# Mutations in a minibinder against a bacterial rhodanese-like domain protein

The target was a bacterial rhodanese-like domain protein: MQNDVLTIARDELRDKLRRHDDFKLVMSLNEWAFQQKHIRGSIHFNTPDDMLRGLRKDEEIIVYCSNVACKASINAYHLLVDNGYTRVRRYADGLSDWEVAGLPLEGNWIKGDVEEQQ

The starting minibinder was: QSVPEQIVEWEESWGRMLKKNNAYLDELAALIKVEKSAKDLKALKLMYAMTFSSVEEVVIRFEGKWNELMRMLQ

Here is the predicted structure of the unmutated complex.
């Protein structure tokens, strides 16, 4: 079941983002979650139907959510592959791994962006 | 800016998002009920699962932030 999911490791994803490779990094959660905290350079879709309409079947796509246990990115992976998307991988360790590694995050809850002290 | 104001904004934003997701799940359930194509039925069920699991994960993130705010109030 999960054994069929192709994955990408953190360091490869980091390098792809640093090089500005041509791919889509999709947070497989909703707008609310995306607004709070997400990997710099990622996008989101409010519904799976929007995701299918918004992505080309031949582009490279990486899906992620919170961590290895988060089913949303597993479901997104299978939905894409079953619908003819041919270059899909899951960043299984997800947002928590990225955050622990100290890599670039964005969103309303990110301490690295300016928070004025009052 | 203030914690009470942030909580109100989240609750309103959260409420709208839940309402949208629930409406979408209802729409998918209706489509699932009448879909005769095995391929299309599988896709609809995956859309349902993806939406449902994303709501579950968002609940976890809201609870995490709530706990952080509660620690600040101690």
């Amino acid at each position: 079941m999960q054994n069929d999911v192709l994955t990408i490791a953190r360091d490869e994803l980091r390098d792809k983002l640093r090089r500005h490779d041509d791919f889509k990094l999709v947070m497989s959660l909703n707008e609310w979650a995306f607004q709070q905290k997400h990997i710099r350079g990622s996008i989101h879709f409010n519904t799976p139907d929007d995701m299918l309409r918004g992505l080309r079947k031949d582009e490279e796509i990486i899906v992620y959510c919170s961590n290895v246990a988060c089913k949303a990115s597993i479901n997104a992976y299978h939905l894409l592959v079953d619908n003819g998307y041919t270059r899909v991988r899951r960043y299984a360790d997800g947002l928590s791994d990225w955050e622990v590694a100290g890599l670039p995050l964005e969103g309303n809850w990110i301490k690295g962006d300016v928070e004025e002290q009052q | 800016q203030s914690v009470p104001e942030q909580i109100v904004e989240w609750e309103e934003s959260w409420g709208r998002m839940l309402k949208k997701n629930n409406a979408y799940l209802d729409e998918l359930a209706a489509l699932i009920k009448v879909e005769k194509s095995a391929k299309d039925l599988k896709a609809l069920k995956l859309m349902y699962a993806m939406t449902f699991s994303s709501v579950e994960e968002v609940v976890i993130r809201f609870e995490g932030k709530w706990n952080e705010l509660m620690r600040m109030l101690q």

All structures and changes in binding were predicted computationally, and none was measured in an experiment.

1. The first trial made A43T in the binder's second helix, where Ala43 only grazed the target's Leu79 and Asn83. The result was a predicted gain over the starting design, and this variant became the running best. Thr43 formed a hydrogen bond with Asn83, which probably explained the gain: threonine offers the neighbouring amide a hydroxyl, whereas alanine has only a methyl group.

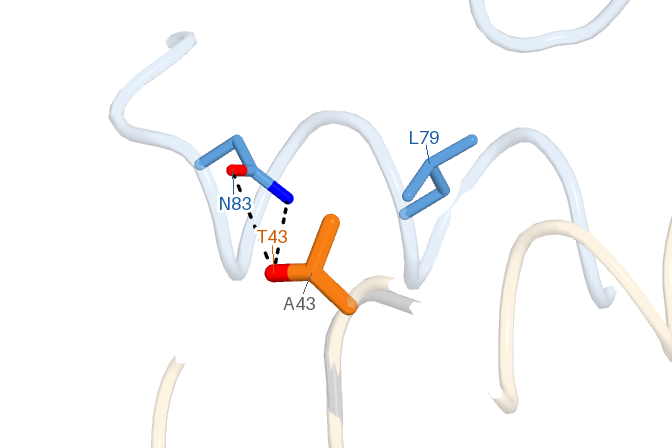
A43T beside the target's Leu79 and Asn83, with the old side chain in gray, the new one in orange and target residues in blue. Here and below, any dashes link polar atoms that lie close in one sampled model; the description keeps to bonds found in a majority of the models.

2. S54M/F62Y changed two second-helix residues, Ser54, which rested against the target's Leu29, and Phe62, which lay on its Trp32. Predicted binding was about the same, so neither mutation was kept. Met54 reached the target's Asn30 as well as Leu29, and Tyr62 stayed on Trp32. Elsewhere, binder Trp10 met Trp32, while binder Met50 left the target's Ser28. Both sites seemed to have room for a larger side chain.

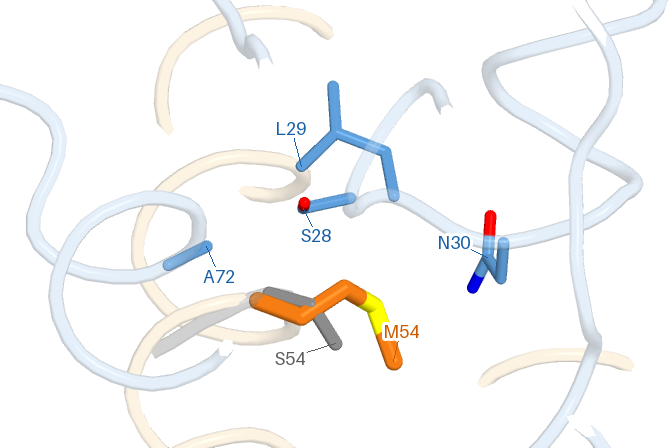
S54M with the target's Ser28, Leu29, Asn30 and Ala72.

3. In K42Y/M50Q, the binder residues replaced were Lys42, which formed a salt bridge with the target's Asp82, and Met50, which sat among its Ser28, Pro48, Met51 and Ala76. A predicted loss followed, and the pair was dropped. The binder shifted, with Tyr42 only brushing the target's Leu79 and Asp82, and Gln50 moving to its Leu29 and Asn30 and hydrogen bonding to its Phe45 backbone. Losing the charge pair, putting a polar amide in a largely nonpolar site, or both could have been responsible.

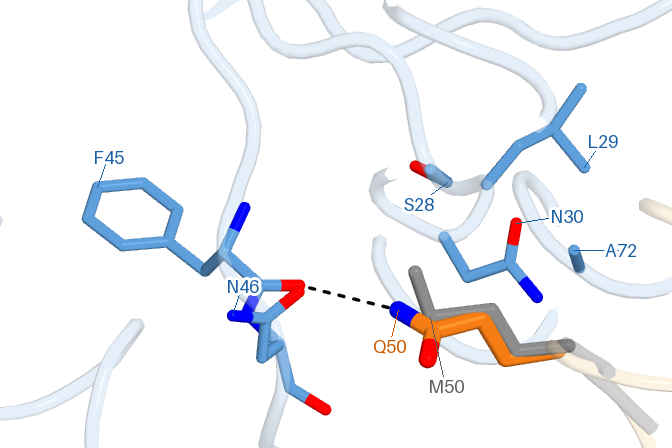
M50Q near the target's Leu29, Asn30 and Phe45, with the old binder laid onto the new pose.

4. W14V replaced a first-helix tryptophan that leaned on the target's Trp32. The prediction hardly moved, and the running best stood. Val14 still touched Trp32, which gained a contact with binder Trp10 and lost one with binder Phe62. A large ring at position 14 appeared dispensable, perhaps because several binder residues shared the job of covering Trp32.

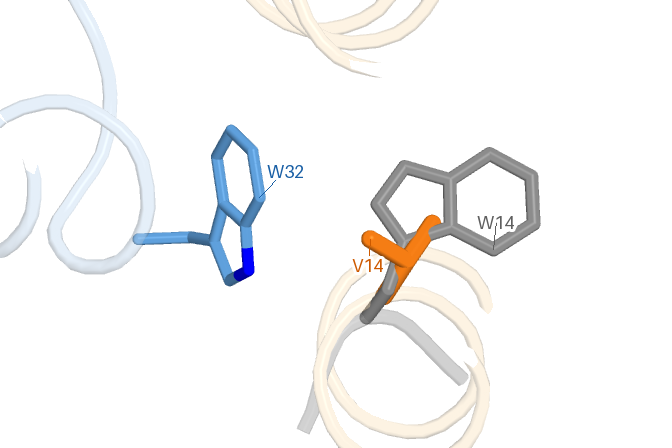
W14V next to the target's Trp32.

5. The binder's Lys20, in the first helix, made only glancing contact with the target's Glu31 and Asn46 before the mutation K20R. There was no clear predicted change, and lysine was retained. Arg20 was just as loosely associated with those residues, so exchanging one long, positive side chain for another apparently added little.

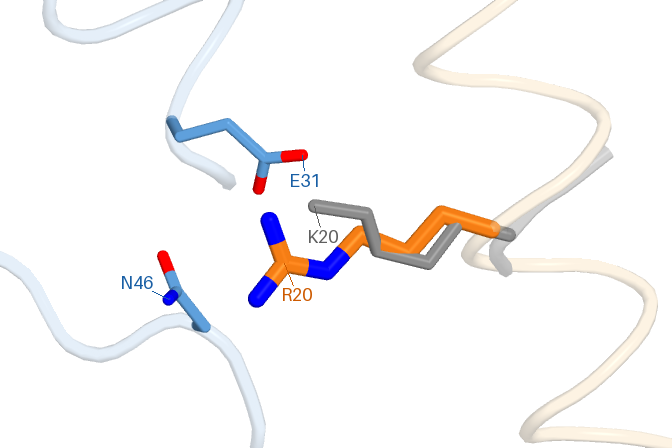
K20R with the target's Glu31 and Asn46.

6. S53W/S54F replaced adjacent serines in the second helix. Ser53 lay against the target's Lys71 and Ala72 and hydrogen bonded to the Ala72 backbone and to Asn75, while Ser54 touched the target's Leu29. The predicted loss was large, and the variant was discarded. Trp53 remained against Lys71 and Ala72 without either hydrogen bond, and Phe54 spread over the target's Ser28, Leu29 and Asn30. The backbone of binder Ala49 also lost its bond to Asn75. The bulky rings probably disrupted a close polar fit, although their separate effects were not resolved.

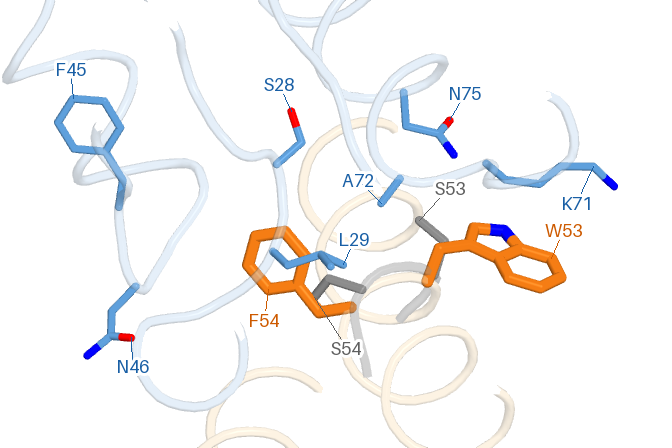
S53W/S54F among target residues including Ser28, Leu29, Lys71, Ala72 and Asn75.

7. Next came L46W, at a second-helix leucine nestled against the target's His78, Leu79 and Asp82. It produced a predicted loss, so leucine stayed. The binder adopted a different pose, in which Trp46 contacted the target's Thr47, Pro48, Met51, Asn75 and Leu79. The indole was probably too large for the original site, and its new neighbours did not appear to compensate for the rearrangement.

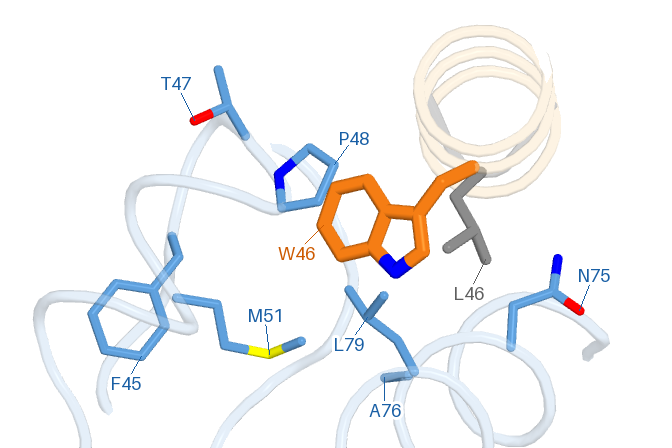
L46W near the target's Thr47, Pro48, Met51, Asn75 and Leu79, with the old binder superimposed on the new pose.

8. T43Y altered the binder threonine that hydrogen bonded to the target's Asn83. Against the running best this was a predicted loss, and Thr43 was kept. Tyr43 touched the target's Leu52, Leu79 and Asn83 but made its hydrogen bond to Asp49, and binder Met50 lost contact with the target's Ser28. The long, rigid ring may have carried its hydroxyl past Asn83, giving up a more useful interaction than those it added.

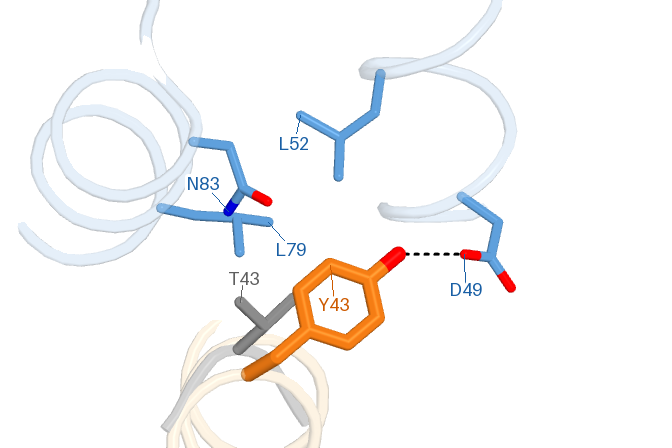
T43Y with the target's Asp49, Leu52, Leu79 and Asn83.

9. T43Q/M50Y changed the same partner of Asn83, along with the binder methionine lodged among the target's Ser28, Pro48, Met51 and Ala76. Predicted binding held level, and the pair was not adopted. Gln43 preserved the Asn83 hydrogen bond, and Tyr50 occupied the methionine's site. Read with the earlier variants, this suggested that position 43 benefited from bonding to Asn83, and that position 50 accepted different shapes with ample nonpolar surface.

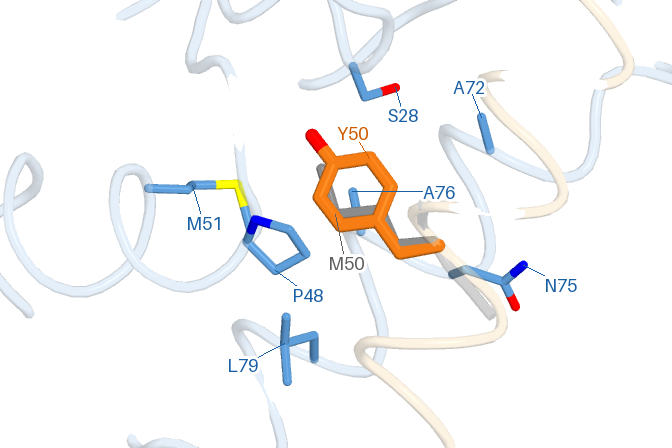
M50Y amid target residues including Ser28, Pro48, Met51 and Ala76.

10. Further along the second helix, V58L/R61K replaced Val58, which touched the target's Trp32, and Arg61, which hydrogen bonded to the backbone of its Lys37. Neither a gain nor a loss was predicted, leaving the running best in place. Leu58 contacted the target's Trp32 and Ala33, whereas Lys61 found no steady partner. Either the arginine's bond mattered little or the extra packing offset its removal.

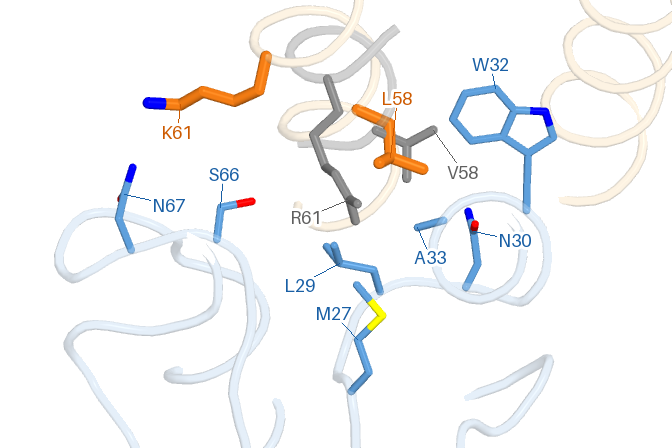
V58L/R61K near target residues including Asn30, Trp32 and Ala33.

11. S53W/E57L involved binder Ser53, hydrogen bonded to the target's Ala72 and Asn75, and binder Glu57, which lay along its Leu29, Ser66 and Cys70 and hydrogen bonded to Ser66. The variant showed a predicted loss and was set aside. In a shifted pose, Trp53 met the target's Ala69 and Cys70, Leu57 met its Leu95 and Trp109, and those hydrogen bonds were gone. Both variants containing Trp53 had now fared worse, suggesting a preference for a small polar residue there, though S53W was never tested alone.

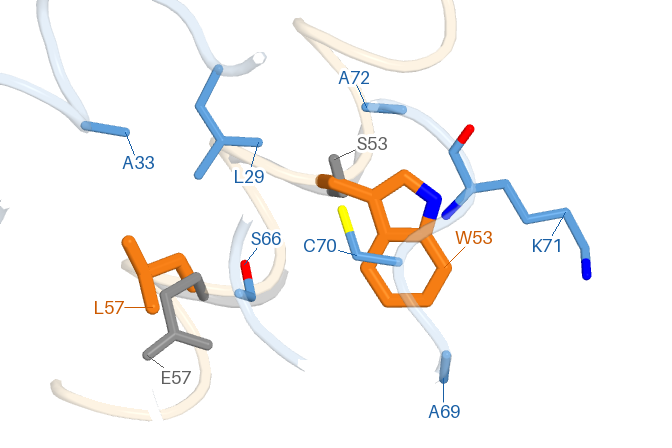
S53W/E57L near the target's Ser66, Ala69, Cys70 and Ala72, with the old binder overlaid on the new pose.

12. With V58S/R61I, the mutations again fell on binder Val58, beside the target's Trp32, and binder Arg61, bonded to its Lys37 backbone. This brought a predicted gain, and both joined A43T in the running best. Ser58 stayed against Trp32 and added a hydrogen bond to the target's Asn30, while Ile61 touched both its Trp32 and Trp109. Binder Trp10 also reached Trp32. A hydroxyl beside an amide and a branched hydrocarbon against aromatic rings were both plausible contributors, but neither could be credited alone.

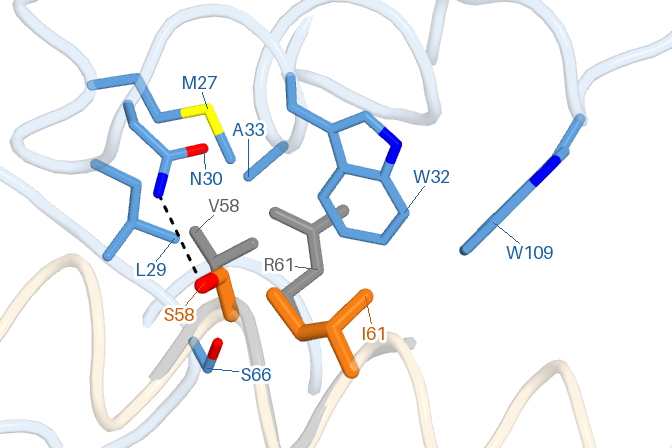
V58S/R61I with target residues including Asn30, Trp32 and Trp109.

13. M17W/E57N changed a residue in each binder helix. Met17 rested on the target's Asn30 and Trp32, and Glu57 contacted its Leu29 and Cys70 while hydrogen bonding to Ser66. The prediction was essentially unchanged, and neither mutation was carried forward. Trp17 kept the methionine's neighbours and hydrogen bonded to Asn30, and Asn57 preserved the Ser66 bond, hinting that a negative charge was unnecessary there. Contacts elsewhere may have balanced out: the target's Trp109, for example, gained binder Leu69 but lost Ile61.

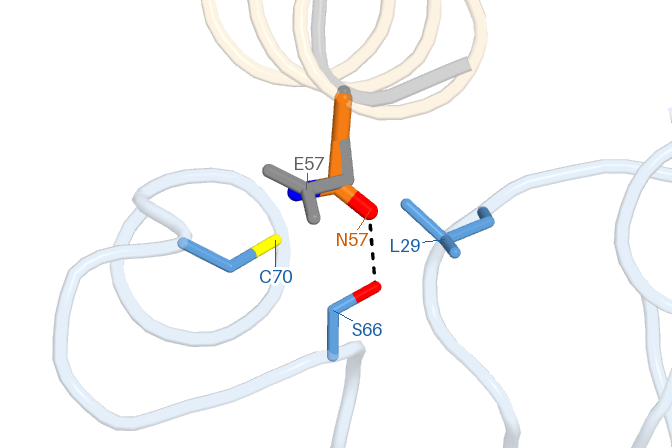
E57N beside the target's Leu29, Ser66 and Cys70.

14. M17Q/F62I replaced binder Met17, on the target's Asn30 and Trp32, and binder Phe62, also on Trp32. The variant roughly matched the running best in predicted binding and did not displace it. Gln17 retained both contacts and hydrogen bonded to the Trp32 backbone, while Ile62 still touched Trp32. Asn30 gained a hydrogen bond from binder Asn21 but lost the one from Ser58, so the polar interactions seemed to have been rearranged without net benefit.

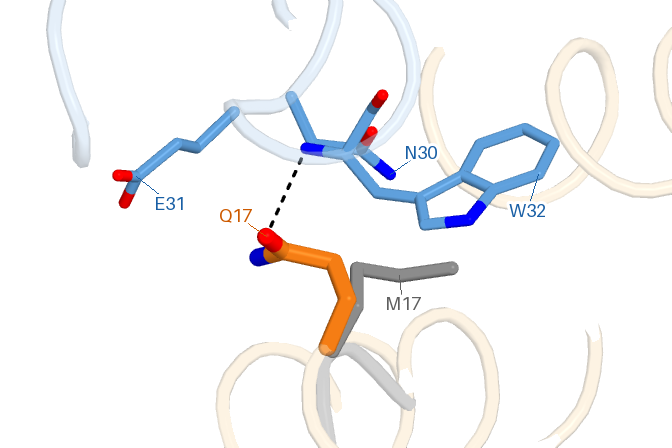
M17Q with the target's Asn30, Glu31 and Trp32.

15. W10L/W14F exchanged two first-helix tryptophans, Trp10, which touched the target's Trp32 and Trp109, and Trp14, which touched Trp32. A gain was predicted, and both mutations entered the running best. Leu10 contacted only Trp109, Phe14 stayed on Trp32, and binder Ser54 lost a hydrogen bond to the target's Asn30 backbone. These contacts did not explain the gain, although smaller hydrophobic side chains may have fitted more easily around the target's rings.

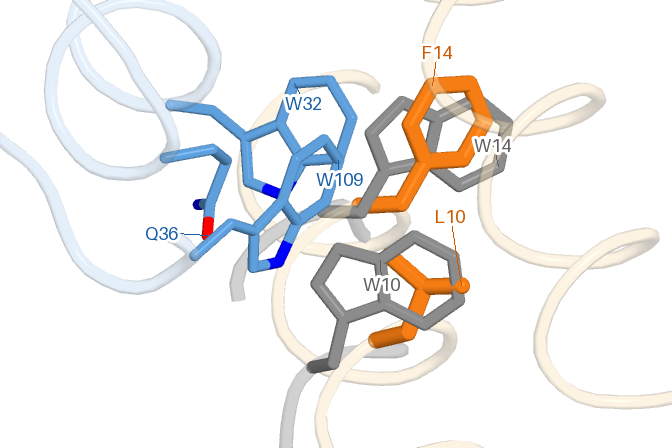
W10L/W14F beside the target's Trp32, Gln36 and Trp109.

16. F62I was tried alone, at the second-helix phenylalanine lying against the target's Trp32. It made no appreciable difference to the prediction, and Phe62 remained. Ile62 kept the Trp32 contact. Together with the earlier tyrosine and isoleucine variants, this suggested that aromatic and aliphatic side chains served about equally well here.

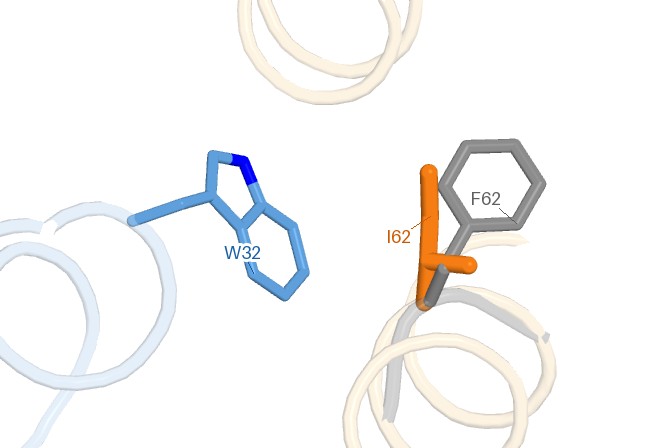
F62I next to the target's Trp32.

The best design overall came from trial 15 and carried W10L/W14F/A43T/V58S/R61I. It showed a large predicted gain over the start, with a confidently modelled interface. Its sequence was: QSVPEQIVELEESFGRMLKKNNAYLDELAALIKVEKSAKDLKTLKLMYAMTFSSVEESVIIFEGKWNELMRMLQ

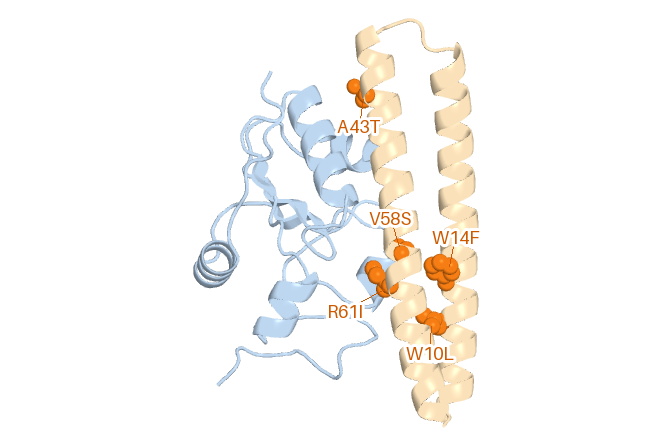
The whole final complex, with the target in pale blue, the binder in pale orange and side chains that differ from the start as orange spheres.

Around the target's Trp32 and Trp109, the predictions favored moderately sized hydrophobic side chains, represented by binder Leu10, Phe14 and Ile61, with Ser58 hydrogen bonding to the target's Asn30. These arrived in pairs, so their individual contributions remained uncertain. Nearby binder positions 17 and 62 tolerated several kinds of side chain.

Along the rest of the second helix, the predictions favored a hydrogen-bonding partner for the target's Asn83 at position 43, leucine at 46 against its Leu79, and methionine or tyrosine at 50 by its Pro48 and Met51. The better-ranked designs also kept the salt bridge from binder Lys42 to target Asp82, a small serine at 53 bonding to the target's Ala72 backbone and Asn75, and a polar residue at 57 reaching its Ser66.

The predictions argued against tyrosine at binder position 43 and tryptophan at 46, and against the combinations K42Y/M50Q, S53W/S54F and S53W/E57L. Each put a large aromatic ring in place of a smaller or more flexible side chain, and each either removed hydrogen bonds or moved the binder from its modelled pose.